Mutating a minibinder against a bacterial peroxiredoxin family protein

Our target is a bacterial peroxiredoxin family protein, with this sequence: MVDKKTIIVFSGDMDKVMASLIIANGAAAMGSEVTMFFTFWGLNTLRKAKKIKVKKDFMEKMFGWMMPRGTEKMGLSKMNYLGMGAAMMKSIMKKKNVSSLPDLLESAQMMGVKMIACTMSMDVMGIREEELIDGIELAGVASYLGEADEANVNLFI

The minibinder starts from this sequence: GYSKETKKLVKLALKKIFRVAQKTDDKKKIRKLIKFLDRKKEKYKNDPEIVKLADEQIRILEKRL

Computed backbone of the complex, before any changes:
């Protein structure tokens, strides 16, 4: 039997997203099938760094403008101090030669970690499919629950 | 230096990535993987097993381009 794990990524904070990707990378490397389900603030992890022109109404444009795009622009859940904490953390990680969030995301995809963007959350937050990086599956909670029913580890971050 | 456990996980990750890459004929993805392996080879240059593994994987992938 293939060992299966799921991770819900609700948080868009750098430290929490990093933890989810470290776990996903480790589990996949050790032979588990891993599914990550990105919902609400976690969806920002999957947004392309480069702006893509898509047709949006005013509220959707306001959400897009206010939210961080991708793993490079995230803040910390604690000790963020208007972004200074995140900048300090990135500097420490570079000095200590620790993998960055973009590197962890790339590695997870290369190992075949399944990444699902929650369609309902995308609608609420005004995030369009064209804004997402390649290799992302669009699905709802029912699809996640189907994955989770077959897993022996289910995490919410 | 990197811990013994970290080096073990890197080797497992590279092996997993290579197995997944065998399922695609997309030359763009193969070129991206070769660049990724070059970066890992430099990052772990002091571990001859990681370097040897990455070099062998690169040689095999280059034949598919």
């Amino acid at each position: 039997m293939v060992d299966k794990k799921t991770i819900i990524v609700f948080s868009g904070d750098m430290d929490k997203v990093m933890a989810s990707l470290i776990i996903a990378n480790g589990a996949a490397a050790m032979g588990s099938e891993v599914t990550m389900f990105f919902t609400f603030w976690g969806l920002n992890t999957l947004r392309k760094a480069k702006k893509i022109k898509v047709k949006k109404d005013f509220m959707e444009k306001m959400f897009g403008w206010m939210m961080p795009r991708g793993t490079e622009k995230m803040g910390l859940s604690k000790m963020n101090y208007l972004g200074m904490g995140a900048a300090m953390m990135k500097s420490i990680m570079k000095k200590k030669n620790v993998s960055s969030l973009p590197d962890l995301l790339e590695s997870a995809q290369m190992m075949g970690v399944k990444m699902i963007a929650c369609t309902m959350s995308m609608d609420v937050m005004g995030i369009r499919e064209e804004e997402l990086i390649d290799g992302i599956e669009l699905a709802g909670v029912a699809s996640y629950l189907g994955e989770a029913d077959e897993a022996n580890v289910n995490l919410f971050i | 230096g990197y811990s013994k456990e970290t080096k073990k996980l890197v080797k497992l990750a590279l092996k997993k990535i290579f197995r997944v890459a065998q399922k695609t004929d997309d030359k763009k993805k193969i070129r991206k993987l070769i660049k990724f392996l070059d970066r890992k080879k430099e990052k772990y240059k002091n571990d001859p097993e990681i370097v040897k593994l990455a070099d062998e994987q690169i040689r095999i992938l280059e034949k598919r381009l």

Every complex here is a computed model, and every binding outcome is a prediction drawn from those models rather than a measurement.

We begin in the binder's first helix, changing lysine 16 to arginine. The variant is predicted to bind far more tightly. The lysine lies against target Met111 and hydrogen bonds to the backbone of target Ala28. Arginine keeps those contacts, adds hydrogen bonds to the target backbone at Ser32 and Met111, and forms a salt bridge with target Glu33. Its broad guanidinium group can donate hydrogen bonds in several directions, which probably explains the gain. This becomes the running best.

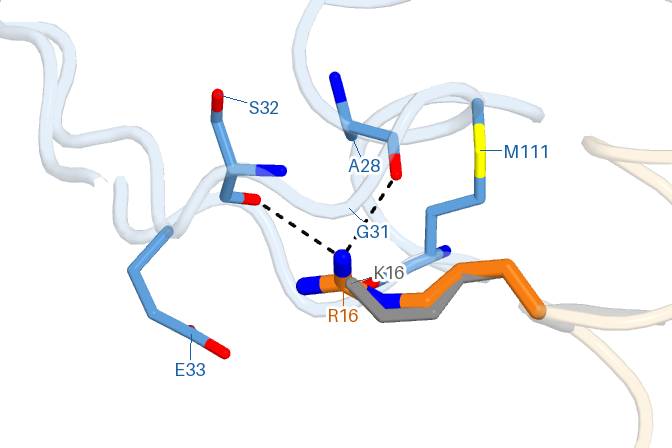
Lysine 16 to arginine, with the old side chain in gray, the new one in orange, and target Ala28, Gly31, Ser32, Glu33 and Met111 in blue. The close-ups each come from a single predicted structure, whose polar contacts are dashed; the text counts only contacts that most of the models share.

Next we change leucine 9 to proline in the first helix, with arginine 39 to glutamine and lysine 43 to threonine in the second. Predicted binding is much weaker. Position 9 loses its contact with target Met30, position 39 its salt bridge to target Glu106, and position 43 its hydrogen bonds to target Asn97 and Ser99. Proline also tends to disrupt helices, so any of these mutations could be responsible. We keep none.

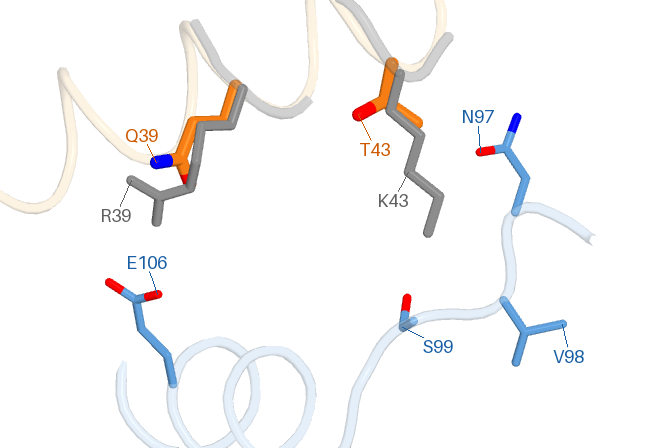
Lysine 43 to threonine and arginine 39 to glutamine, with target Asn97, Val98, Ser99 and Glu106.

Now take isoleucine 17 to alanine in the first helix, with leucine 33 to isoleucine and lysine 40 to glutamine in the second. This variant comes out ahead in the prediction. The smaller Ala17 still meets target Met110 but no longer Met111, position 33 still just grazes Met110, and position 40 gives up a faint contact with target Ser99. Elsewhere, binder Arg16 settles against target Ala28, and binder Lys32 gains a salt bridge to target Asp134. Less bulk may let the helices seat better, though we cannot credit any one mutation. All three enter the running best.

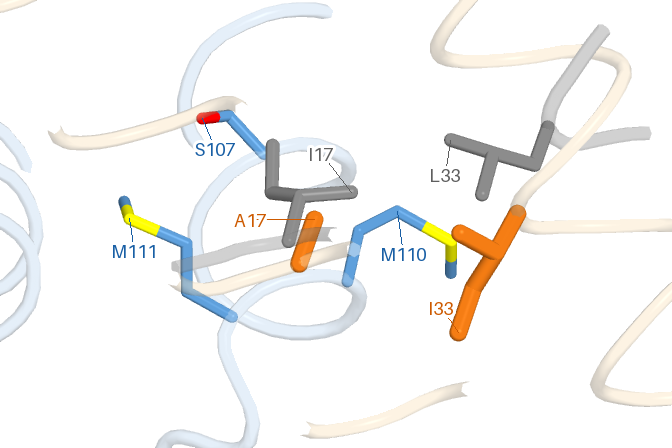
Isoleucine 17 to alanine and leucine 33 to isoleucine, with target Ser107, Met110 and Met111.

In the second helix, changing arginine 39 to lysine leaves predicted binding essentially unchanged. Arginine pairs with target Asp103 and Glu106 in this model, while lysine reaches only Glu106. A positive charge that meets Glu106 appears to be enough. The running best keeps its arginine.

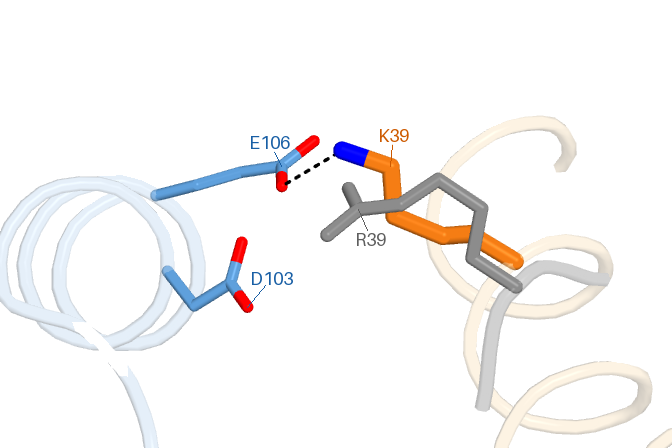
Arginine 39 to lysine, with target Asp103 and Glu106.

The next variant combines tyrosine 2 to leucine, in the binder's opening loop, with lysine 32 to asparagine and lysine 43 to asparagine in the second helix. It is predicted to bind more weakly. Position 2 comes away from target Asn97, position 32 loses its salt bridge to target Asp134, and position 43 its hydrogen bond to target Ser99. Asparagine has neither lysine's reach nor its charge, but this variant cannot tell us which loss matters, and we set it aside.

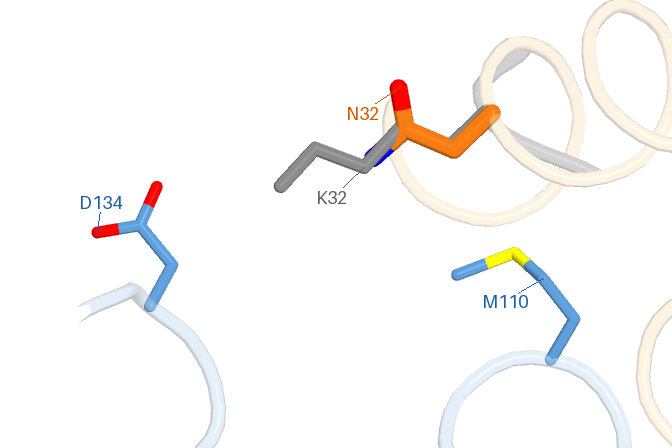
Lysine 32 to asparagine, with target Met110 and Asp134.

In the middle of the second helix, we change phenylalanine 36 to tryptophan, and predicted binding is improved. Both rings rest against the same stretch of target helix, at Glu106, Ser107 and Met110. With no new partner to point to, a reasonable inference is that the larger indole covers this surface more fully. Trp36 joins the running best.

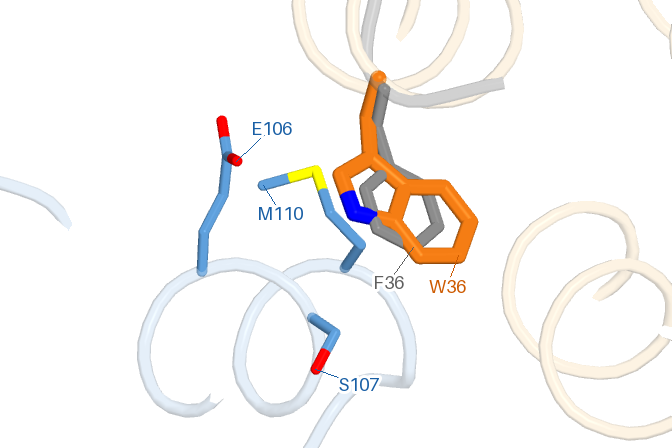
Phenylalanine 36 to tryptophan, with target Glu106, Ser107 and Met110.

Over in the third helix, we try glutamate 49 to aspartate. The prediction is about the same. Neither side chain has a lasting contact with the target, and the charge is conserved, so we stay with glutamate.

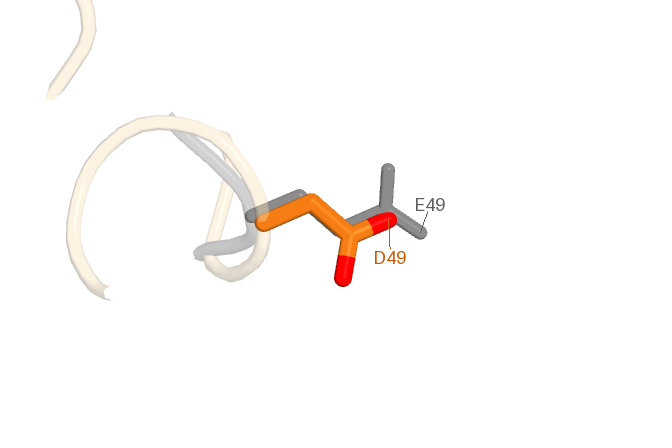
Glutamate 49 to aspartate, with no target residue near enough to draw.

Now consider alanine 13 to glutamate and alanine 17 to valine in the first helix, with arginine 39 to methionine in the second. The variant comes out far behind in the prediction. Glu13 still touches target Met111, placing a charge beside a nonpolar side chain, and Val17 now reaches Met111 as well as target Met110. Uncharged Met39 only brushes target Glu106, and binder Lys32 loses its pairing with target Asp134. The missing salt bridges and the added bulk are both plausible causes, and nothing is carried forward.

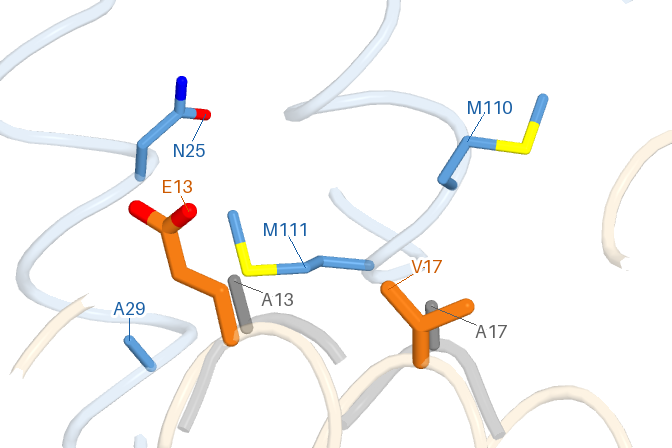
Alanine 13 to glutamate and alanine 17 to valine, with target Asn25, Ala29, Met110 and Met111.

Early in the second helix, we change lysine 29 to arginine. Predicted binding holds level. The lysine has no stable partner on the target, whereas arginine hydrogen bonds to the backbone of target Gln109. Such a bond may do little more than replace one to water. We retain the lysine.

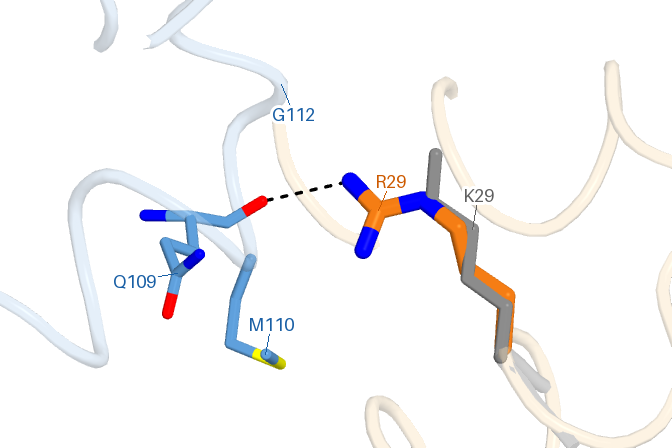
Lysine 29 to arginine, with target Gln109, Met110 and Gly112.

Next come tyrosine 2 to phenylalanine in the opening loop, with alanine 13 to arginine and lysine 15 to arginine in the first helix. Predicted binding is about unchanged. Phe2 loses the contact with target Asn97, Arg13 lies against target Met111 as alanine does, and position 15 stays out of the interface. Unless opposing effects cancel, the tyrosine's contact is dispensable and position 13 can accommodate a long side chain. The running best stands.

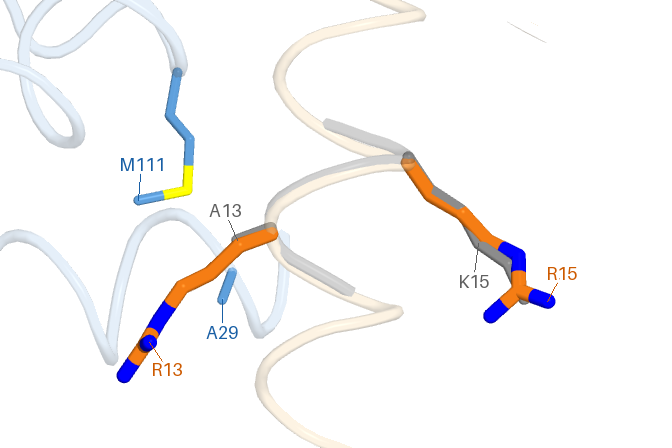
Alanine 13 to arginine and lysine 15 to arginine, with target Ala29 and Met111.

Changing leucine 9 to tyrosine, in the first helix, comes out even in the prediction. Leucine only skims target Ala29, while the ring makes fuller contact. Binder Val20 also meets target Gly112, and binder Lys32 meets target Met110. The contacts do not explain why this brings no gain, and we keep leucine.

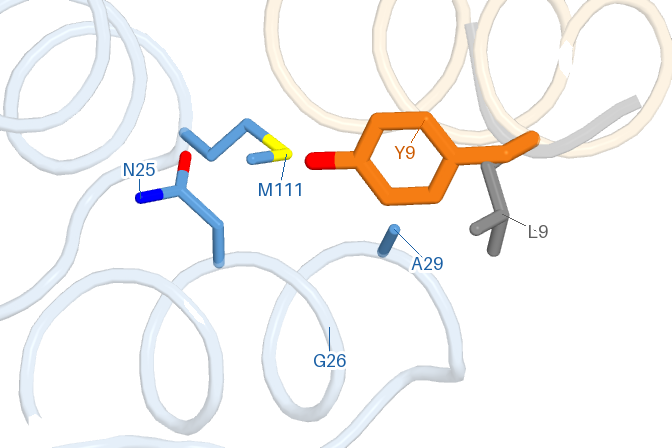
Leucine 9 to tyrosine, with target Asn25, Gly26, Ala29 and Met111.

We then combine leucine 12 to alanine in the first helix, aspartate 25 to glycine in the following loop, and glutamate 49 to aspartate in the third helix. The variant is predicted to bind about as tightly as the running best. Alanine preserves leucine's contact with target Ala29, and the other positions stay clear of the target. Leucine's bulk seems unnecessary here, but none of these mutations is adopted.

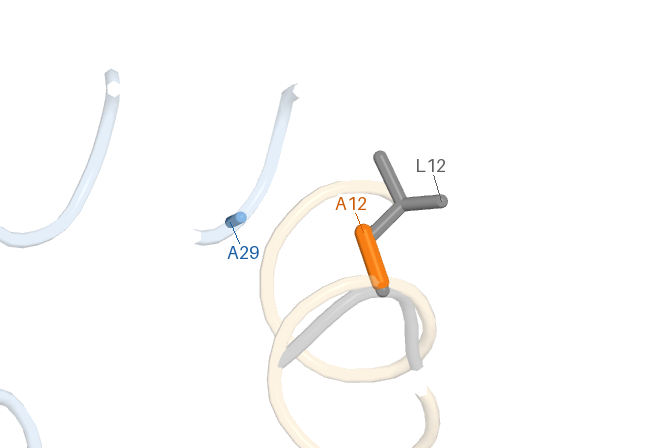
Leucine 12 to alanine, with target Ala29.

At the same site, leucine 12 to lysine makes no real difference to predicted binding. Lysine also leans on target Ala29, presumably through its hydrocarbon stem, so this contact looks tolerant of both size and charge. Leu12 stays.

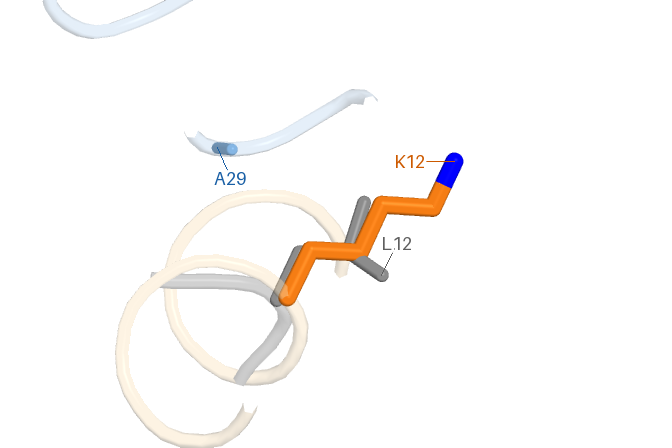
Leucine 12 to lysine, with target Ala29.

Now we change tyrosine 2 to serine, alanine 17 to methionine and arginine 39 to histidine, spanning the opening loop and both interface helices. Predicted binding is greatly reduced. Ser2 leaves target Asn97, and His39 trades the salt bridge with target Glu106 for a glancing contact with Asp103. Met17 spreads across target Ser107, Met110 and Met111. Binder Lys32 and Lys43 pick up contacts, but binder Ala13 loses Met111, and the salt bridges from binder Arg16 and Lys32 to target Glu33 and Asp134 disappear. The methionine may be shifting the whole binder, although its effect is not isolated. We discard the variant.

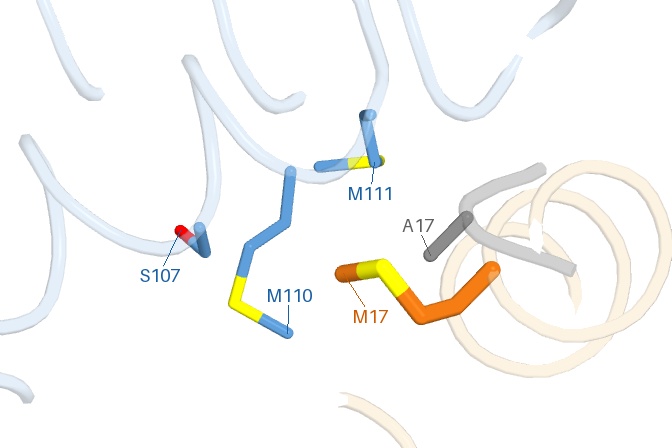
Alanine 17 to methionine, with target Ser107, Met110 and Met111.

Back in the first helix, we change arginine 16 to asparagine. This variant is predicted to bind far more weakly. Asparagine still touches target Met111 and hydrogen bonds to the target backbone at Ala28 and now Ala29. Gone are the backbone bonds to target Ser32 and Met111 and the salt bridge to Glu33. A short, neutral side chain apparently cannot span this site, so Arg16 remains.

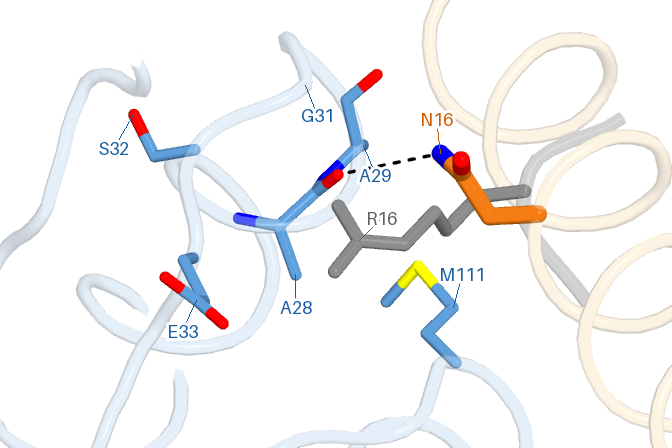
Arginine 16 to asparagine, with target Ala28, Ala29, Gly31, Ser32, Glu33 and Met111.

With isoleucine 33 to tyrosine, in the second helix, predicted binding is much the same. Isoleucine hardly reaches target Met110, whereas tyrosine lies against it and hydrogen bonds to its backbone. Binder Val20 also gains contact with target Gly112. Why these additions bring no benefit is unclear, and we keep isoleucine.

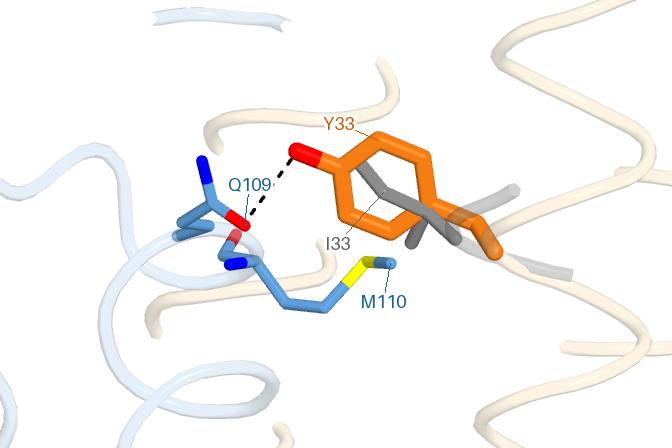
Isoleucine 33 to tyrosine, with target Gln109 and Met110.

Near the start of that helix, lysine 28 to histidine comes out level in the prediction. Lysine has only a marginal contact with target Asp134 and histidine has no steady one, so there is probably little to lose. Lys28 is retained.

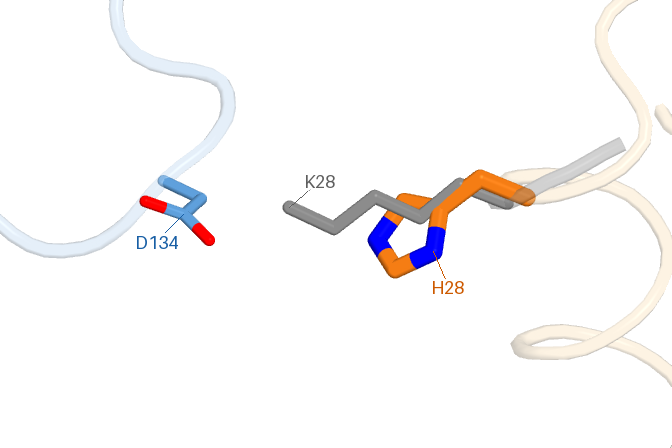
Lysine 28 to histidine, with target Asp134.

One turn along, we change lysine 32 to methionine. Predicted binding is effectively unchanged. The salt bridge to target Asp134 gives way to a nonpolar contact with target Met110. Either the new contact compensates or the bridge contributes little. The running best keeps its lysine.

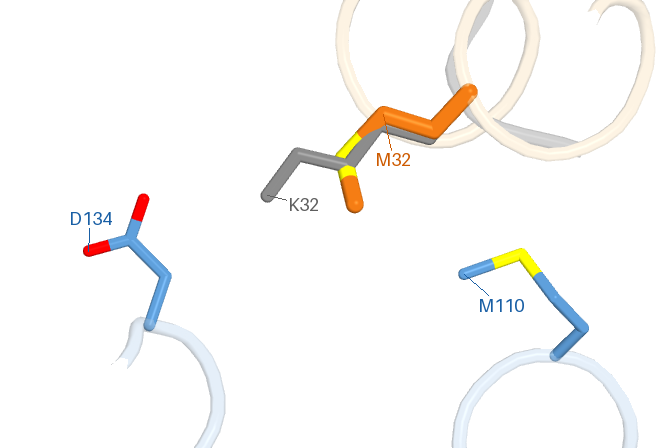
Lysine 32 to methionine, with target Met110 and Asp134.

The best design overall therefore carries lysine 16 to arginine, isoleucine 17 to alanine, leucine 33 to isoleucine, phenylalanine 36 to tryptophan and lysine 40 to glutamine. It is predicted to bind far more tightly than the starting design, and its interface is modelled with confidence. Its sequence is: GYSKETKKLVKLALKRAFRVAQKTDDKKKIRKIIKWLDRQKEKYKNDPEIVKLADEQIRILEKRL

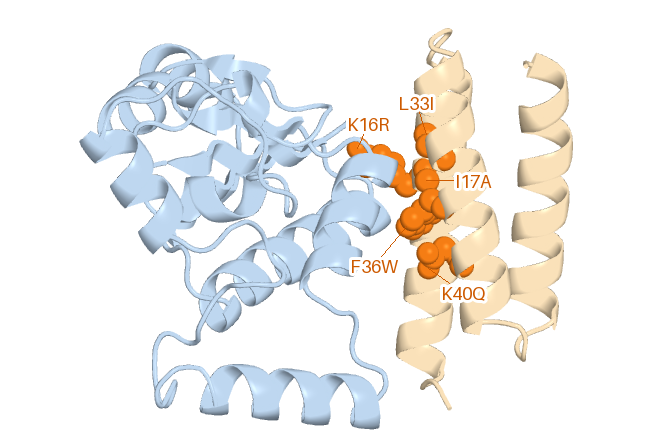
The whole final complex, with the target in pale blue, the binder in pale orange and the side chains that differ from the start as orange spheres.

So what does this target want from a binder? The predictions favor two helices gathered around target Met110 and Met111, with positive charges anchoring them nearby. The clearest preference is arginine at binder position 16, reaching target Glu33 and the surrounding backbone, where lysine and asparagine both fall far short. At binder position 36, they favor the broad ring of tryptophan over target Glu106, Ser107 and Met110.

Less certainly, because the evidence comes mostly from combined mutations, they favor arginine or lysine at binder position 39 to pair with target Glu106, a small residue at 17 beside target Met110, and lysine at 43 to reach target Ser99. They suggest avoiding a neutral residue at 39, bulk at 17, and perhaps glutamate at 13 or proline at 9. Binder positions 12, 28, 29, 32, 33 and 49 tolerate the single mutations tried, and extra contacts from positions 9, 29 and 33 do not by themselves strengthen predicted binding.